# Fitting a helical minibinder to septicolysin

A helical surface rich in charged and polar side chains poses a chemical problem: a binder must cover the scattered nonpolar groups while finding partners for the polar ones it takes out of water. The site on septicolysin considered here was such a surface.

The target sequence was: MKLAEALLLRSDQQKKIISLKQRINANVLVQDGDKPSEDPNELLKQVFSLIQEFQKLSYAIHETNALTKLNDGRSLLALLSLRDELVEQHKTLTTAISNTSRESDRYSTREIKWHKVIPVSSLQKQADDISLKLRDLNVLIQSNNWKIDLIGA

The starting binder, 92 residues long, was: GDDEELIEFLEEVYDELEEALQKAREKLNKAWDEFWDIEEKLENDGDKLTVDEFDEMEERIKELNEEIDELIDKIKALREEVEILEEALEEF

Backbone model:
């Protein structure tokens, strides 16, 4: 199967595990004289089997990310690491921009003036450029996820 | 004079474009913040969500991806228009 298909399957498995856990929790305690709507022992067998499948799939995804080399010689893991770097850089820039707009002239009679040390336009241009890089990188990652076969599948 | 009227017109258009650019950047930054918060929640606390909550967050991520793409294109176009006006104003 393709790596992109494996990622979708893992998400579906996670939601099924959540549902099974909720159904178990709803059926382990009943009022005296009542019966549970579902047998929690059968639900436990189902969820443990699905957890095992989820972990096997997760391991194969991690192995594929680490070992698959793209045309430029970088692994998928390297691209994912670069994305995390760009995300942190973008957050740093937007936080800095936000702090330039906290200045308030509510005490104009105090005659306190604030100085912006870095031009906001410079910070904003850098944030714009990183946003474009993030979009381009996400497109590249998604494109390769559809081209790459899951290792061991 | 005629140059003064043209300069005033170009400056008005420039101010409108800068305001649109500022609004688009603010929307983009909020969309990115929400996107990353949801991704972090799904990654770290996904097993603490109901199935409905999980599905709602996945759908919201898709909406945010579309909004982010549109805003990036809009900002790029607005920056190009601003550069054109800046060059025109430099001739005066």
């Amino acid at each position: 199967m393709k790596l992109a298909e494996a990622l979708l399957l893992r998400s579906d498995q996670q939601k099924k595990i959540i549902s099974l856990k909720q159904r178990i929790n709803a059926n382990v305690l009943v009022q005296d004289g009542d019966k549970p709507s579902e047998d929690p022992n059968e639900l436990l067998k189902q969820v443990f089997s699905l957890i095992q499948e989820f972990q096997k799939l997760s391991y194969a995804i991690h192995e594929t990310n680490a070992l698959t080399k793209l045309n430029d010689g970088r692994s998928l893991l390297a691209l994912l690491s670069l994305r995390d770097e760009l995300v942190e850089q973008h957050k740093t820039l937007t936080t800095a921009i936000s702090n330039t707009s906290r200045e308030s002239d509510r005490y104009s009679t105090r005659e306190i003036k604030w100085h912006k040390v870095i031009p906001v336009s410079s910070l904003q241009k850098q944030a714009d450029d990183i946003s474009l890089k993030l979009r381009d990188l996400n497109v590249l990652i998604q494109s390769n996820n559809w081209k790459i076969d899951l290792i061991g599948a | 004079g005629d140059d003064e009227e043209l300069i005033e017109f170009l400056e008005e258009v420039y101010d409108e474009l800068e305001e649109a650019l500022q609004k688009a950047r603010e929307k983009l930054n909020k969309a990115w913040d929400e996107f990353w918060d949801i991704e972090e929640k799904l990654e770290n606390d996904g097993d603490k969500l109901t199935v409905d909550e999980f599905d709602e967050m996945e759908e919201r991520i898709k909406e945010l991806n579309e909004e982010i793409d549109e805003l990036i294109d809009k900002i790029k176009a607005l920056r190009e228009e601003v550069e054109i006006l800046e060059e025109a104003l430099e001739e005066f």

All structures and outcomes here were computed, and no affinity was measured. The binder faced the target with two helices joined by a loop. Each variant was compared with the parent sequence, meaning the best design up to that point.

## Helix 1 and the connecting loop

The first mutation was W36→F in helix 1, where the tryptophan had rested against the target's V87, H90 and K91. This binder was predicted to outbind the start and became the parent sequence. Phenylalanine kept those contacts and reached L134, while the binder's E39 and D69 formed salt bridges to the target's R83 and R135. The smaller ring may have let the helices settle more closely.

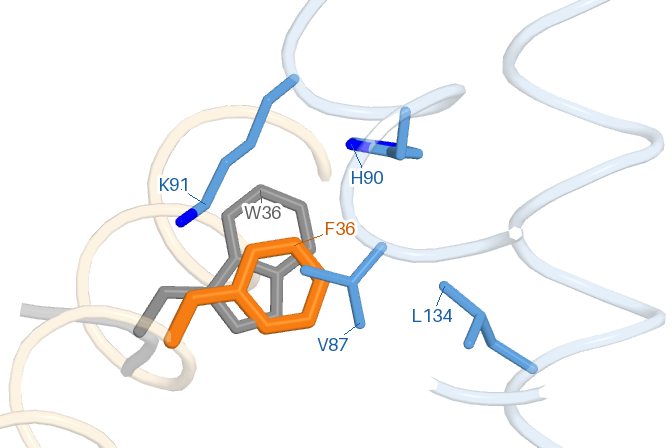
W36→F beside target V87, H90, K91 and L134, with the old side chain gray, the new one orange and target residues blue. Throughout, dashed lines are the polar contacts of just the one model drawn; the discussion ignores those that don't recur across predictions.

L42→T in helix 1 and L49→R in the loop replaced leucines that only grazed the target's Q14 and I18, respectively. The variant was predicted to be far less able to bind and was discarded. No reliable bound arrangement emerged. The leucines may have supported the binder's own turn, though neither mutation could be blamed individually.

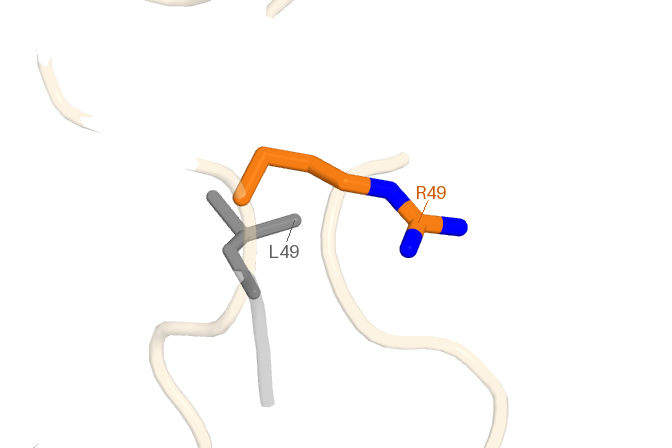
L49→R laid onto the earlier design's pose, with no target residue close enough to draw.

G46→P altered a loop glycine lying near the target's Q14 and I18, and K76→M replaced a helix 2 lysine with no steady contact. Together they strengthened the modelled interaction, and both entered the parent sequence. P46 packed on Q14, and M76 on the target's D128 and L132. The binder's D47 paired with target K21 and its R79 hydrogen-bonded to the backbone of K125, although F36 left H90. A stiffer loop and added nonpolar packing were both plausible contributors.

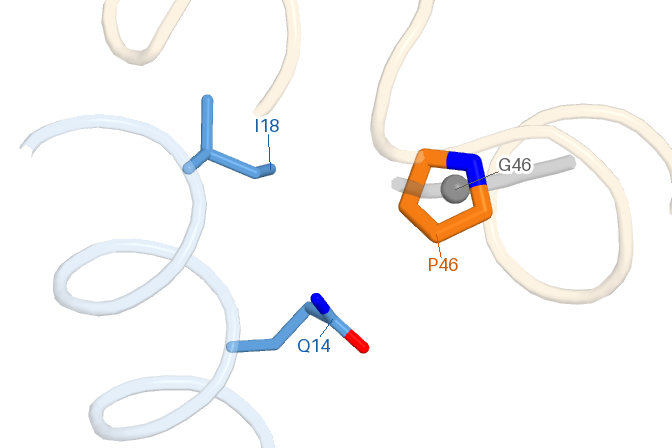
G46→P beside target Q14 and I18.

## Packing along the two helices

I72→F enlarged a helix 2 residue seated against the target's S131, L132 and R135. In the prediction it seemed to hurt binding, so isoleucine stayed. The ring touched the same residues, but packing was lost between binder W32 and target S131, D47 and K21, and I75 and D128. Its bulk probably displaced the surrounding interface.

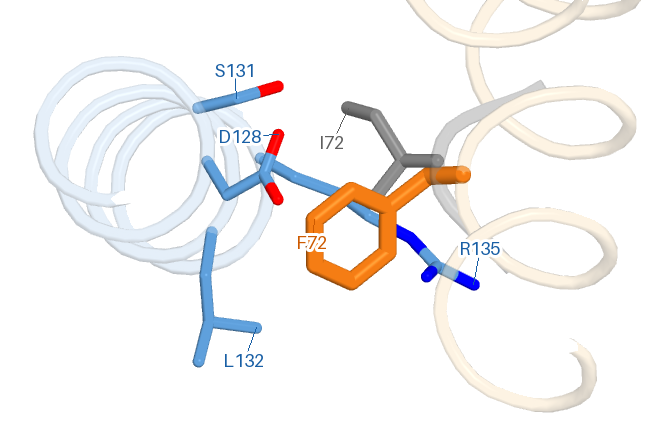
I72→F among target D128, S131, L132 and R135.

F36→W restored tryptophan where phenylalanine now packed only on the target's V87, and E83→D shortened a binder glutamate that brushed K125. This sequence bound about as tightly in the model and was not adopted. W36 still met V87 and D83 formed a salt bridge with K125, but the binder's W32 lost its hold on H90 and S131. The new bridge may have offset a cost of the larger ring.

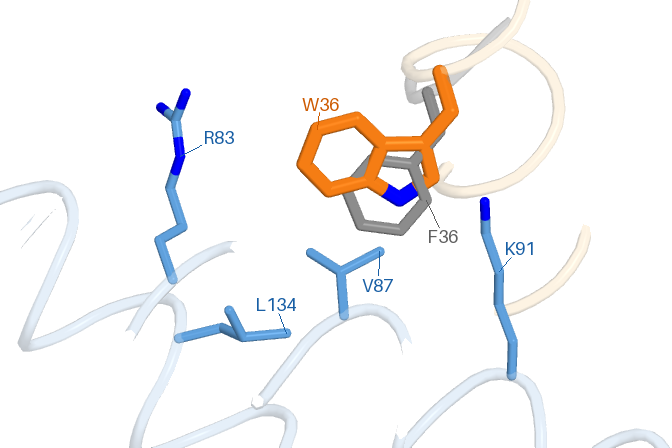
F36→W near target R83, V87, K91 and L134.

## The loop and the adjoining end of helix 2

T50→W replaced a loop threonine that skimmed the target's I18 and Q22. With it, the binder was expected to bind far less tightly, and threonine was retained. Tryptophan packed on Q22, but the binder's V51 left K15, W32 left S131 and R79 lost its packing on K125. The large ring may have shifted the binder or disturbed the start of helix 2, which threonine can cap.

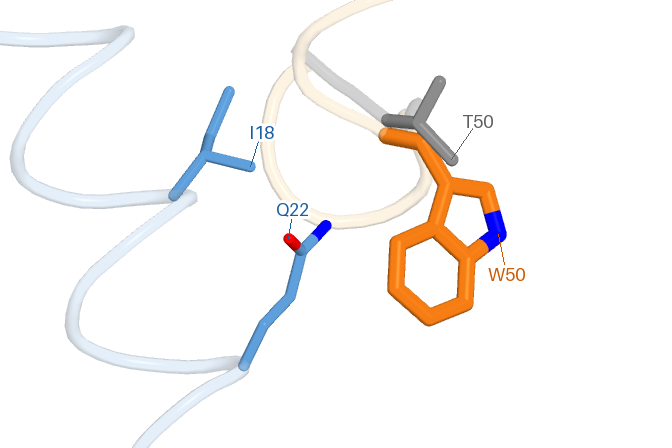
T50→W beside target I18 and Q22.

F54→A removed a ring lying across the target's Q14, K15 and I18. With it came R79→H, replacing an arginine that held K125 and formed salt bridges to D128 and D129. The binder was predicted to fall far short of the parent sequence and was dropped. A54 made no steady contact, and H79 offered only a hydrogen bond to D128. Lost packing or lost charge pairing could each have contributed.

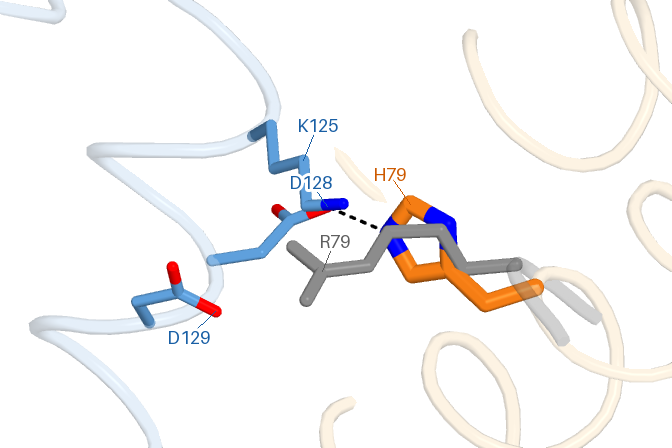
R79→H beside target K125, D128 and D129.

F54→D put an acid in place of the same ring, while E58→Q neutralized a glutamate that hydrogen-bonded to the target's S11 and paired with K15. The calculation left this variant much less able to bind, and it too was set aside. D54 paired with K15 but abandoned Q14 and I18, while Q58 barely reached S11. A relocated salt bridge apparently could not replace the original combination of nonpolar cover and polar contacts.

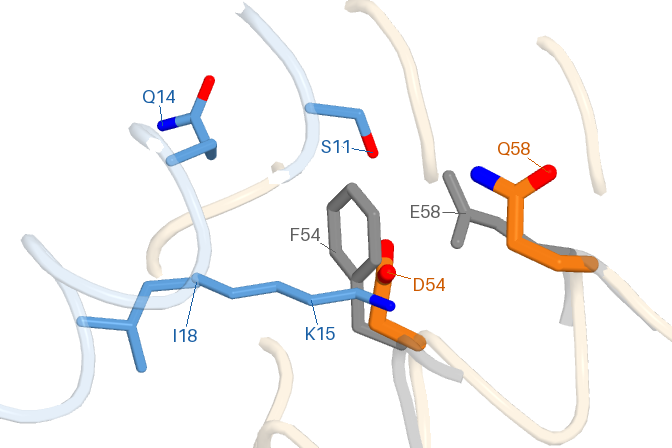
F54→D and E58→Q near target S11, Q14, K15 and I18.

## The margins and center of the interface

E11→L changed a helix 1 residue with no steady target contact. It left the predicted interaction essentially unchanged and was not carried forward. Leucine made no steady contact either, so its nonpolar surface presumably had nothing on the target to cover.

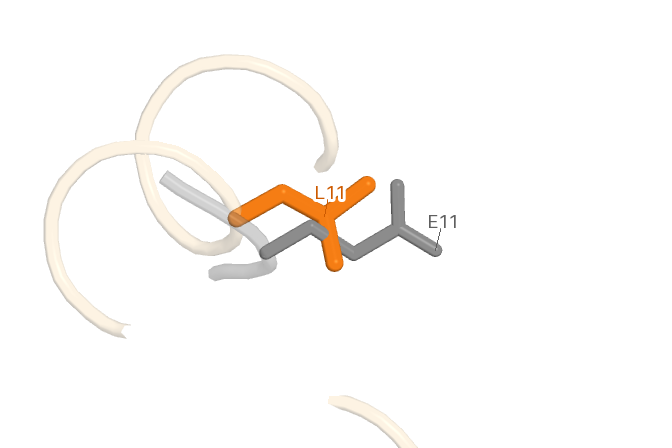
E11→L, with no target residue close enough to draw.

I72→A trimmed the side chain seated on the target's S131, L132 and R135, and E86→Y changed a binder residue that lacked steady contact. The pair appeared to hurt modelled binding and was rejected. Y86 found no partner, and A72 only brushed L132 and R135. Helix 1 gained contacts, including a hydrogen bond from N29 to target H90, but the binder's I75 left D128 and R79 lost its backbone hydrogen bond. Alanine was probably too small to fill isoleucine's place.

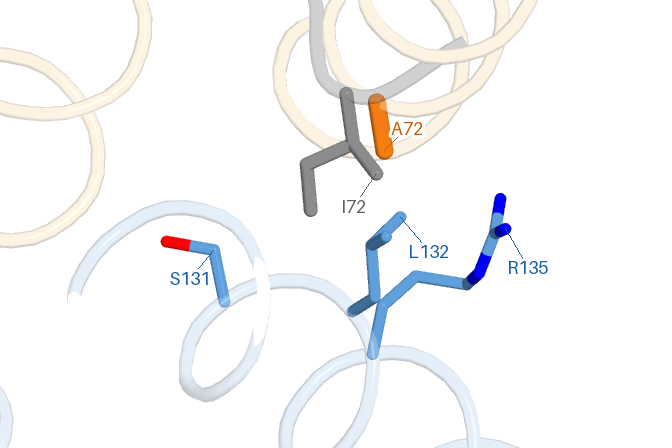
I72→A beside target S131, L132 and R135.

N29→L and E83→M made two peripheral binder residues nonpolar; the asparagine had lightly touched the target's H90 and T94, and the glutamate K125. This sequence was predicted to bind far more loosely and was not kept. No dependable complex was obtained. These margins may favor polar groups, but the earlier light contacts did not explain so large a loss.

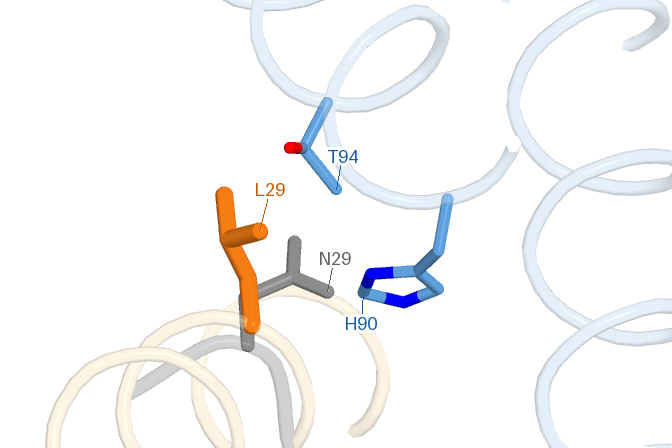
N29→L laid onto the earlier design's pose, beside target H90 and T94.

L49→I reshaped a loop leucine grazing the target's I18 and Q22, while I72→Y placed a ring at the position facing S131, L132 and R135. With both, binding was expected to be much weaker, and the parent sequence stood. I49 still skimmed I18, but Y72 lost S131, and the binder's I75 again left D128. As with phenylalanine, poor fit at position 72 was a likely cause, though the loop mutation may have added to it.

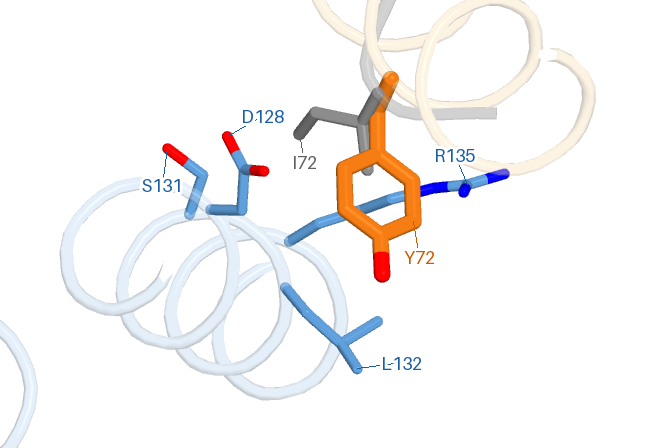
I72→Y among target D128, S131, L132 and R135.

## Charged contacts and their neighbors

P46→L replaced the proline on the target's Q14, and R79→K exchanged the arginine spanning K125, D128 and D129. This binder underperformed the parent sequence in the prediction and was discarded. L46 still packed on Q14, but K79 kept only the salt bridge to D128. Helix 1 gained contacts with Q124 and H90, while the binder's E58 lost its bridge to K15. Lysine probably could not match the spread of arginine's guanidinium group, and the loop may also have loosened.

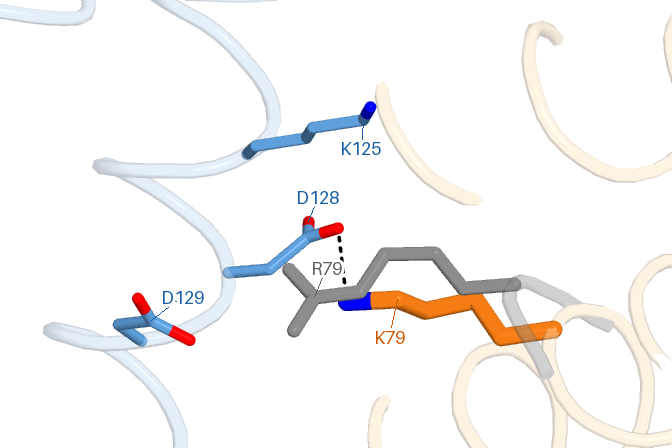
R79→K beside target K125, D128 and D129.

D73→E lengthened a binder acid paired with the target's R135. The variant was predicted to be about as able to bind, so aspartate remained. E73 hardly touched R135, suggesting that this bridge was dispensable, perhaps because the binder's D69 also engaged that arginine.

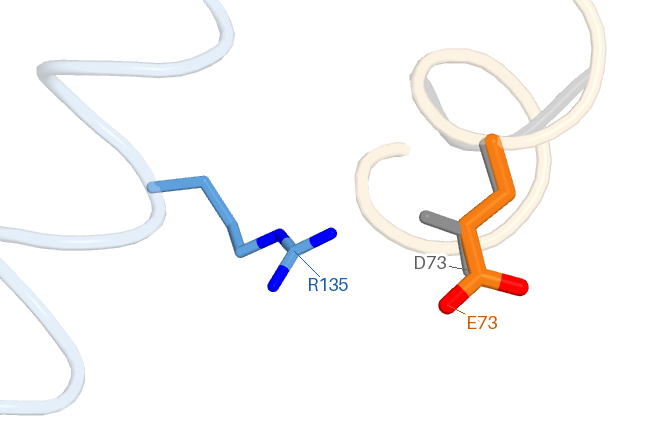
D73→E beside target R135.

N29→R and F35→P changed helix 1 residues in light contact with the target, the first at H90 and T94 and the second at R83. They greatly weakened the computed interaction and were rejected. The model found no convincing placement. Proline, lacking a backbone NH, may have broken the helix, although position 29 had also changed in an earlier variant that could not be placed.

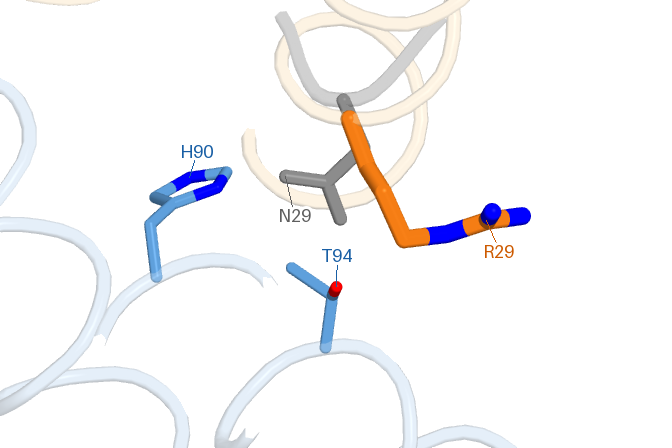
N29→R laid onto the earlier design's pose, beside target H90 and T94.

R25→D reversed the charge of a binder residue that held the target's Q124 and paired with D128. V51→T made polar a valine packed on K15, I18 and S19. Together they seemed to hurt predicted binding severely, and neither was kept. D25 still touched Q124 but put negative charge near D128, while T51 retained only K15. Repulsion and lost nonpolar packing probably both counted.

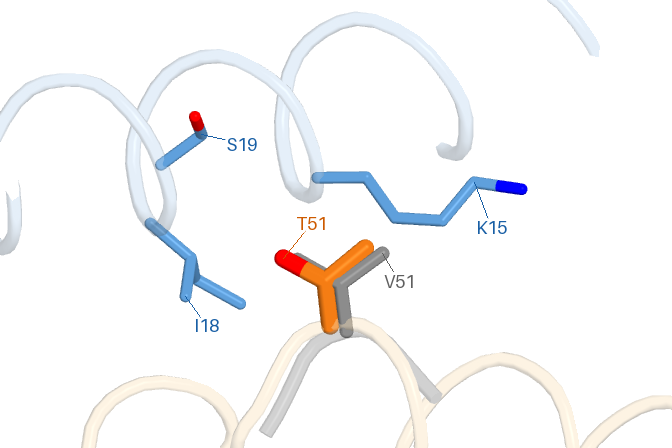
V51→T beside target K15, I18 and S19.

## What the site favors

The best design carried W36→F, G46→P and K76→M. It was predicted to bind far better than the start, with a confidently modelled interface.

Its sequence was: GDDEELIEFLEEVYDELEEALQKAREKLNKAWDEFFDIEEKLENDPDKLTVDEFDEMEERIKELNEEIDELIDKIMALREEVEILEEALEEF

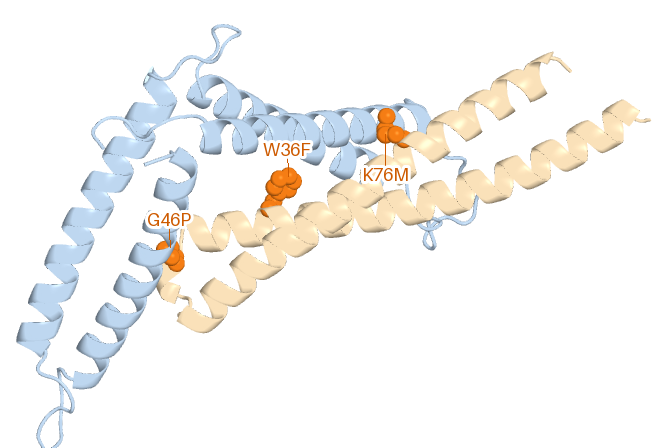
The final complex, with the target pale blue, the binder pale orange and the side chains that differ from the start as orange spheres.

The predictions favored nonpolar side chains matched to the available space. The binder's V51 and F54 covered the target's K15 and I18, while W32 and F36 lay along V87, H90, S131 and L134. Position 72, facing L132, did best with isoleucine rather than a ring or alanine. Proline at 46 and methionine at 76 were favored as a pair.

Around this packing, the models favored complementary charge: arginines at binder positions 25 and 79 facing the target's D128 and D129, and acids at 39, 47, 55, 58 and 69 facing its R83, K21, K15 and R135. They argued against tryptophan at 50 and, less certainly because those mutations came in pairs, against an acid at 25, polar replacements at 51 or 54, loss of the leucines at 42 and 49, replacement of N29, and proline within helix 1.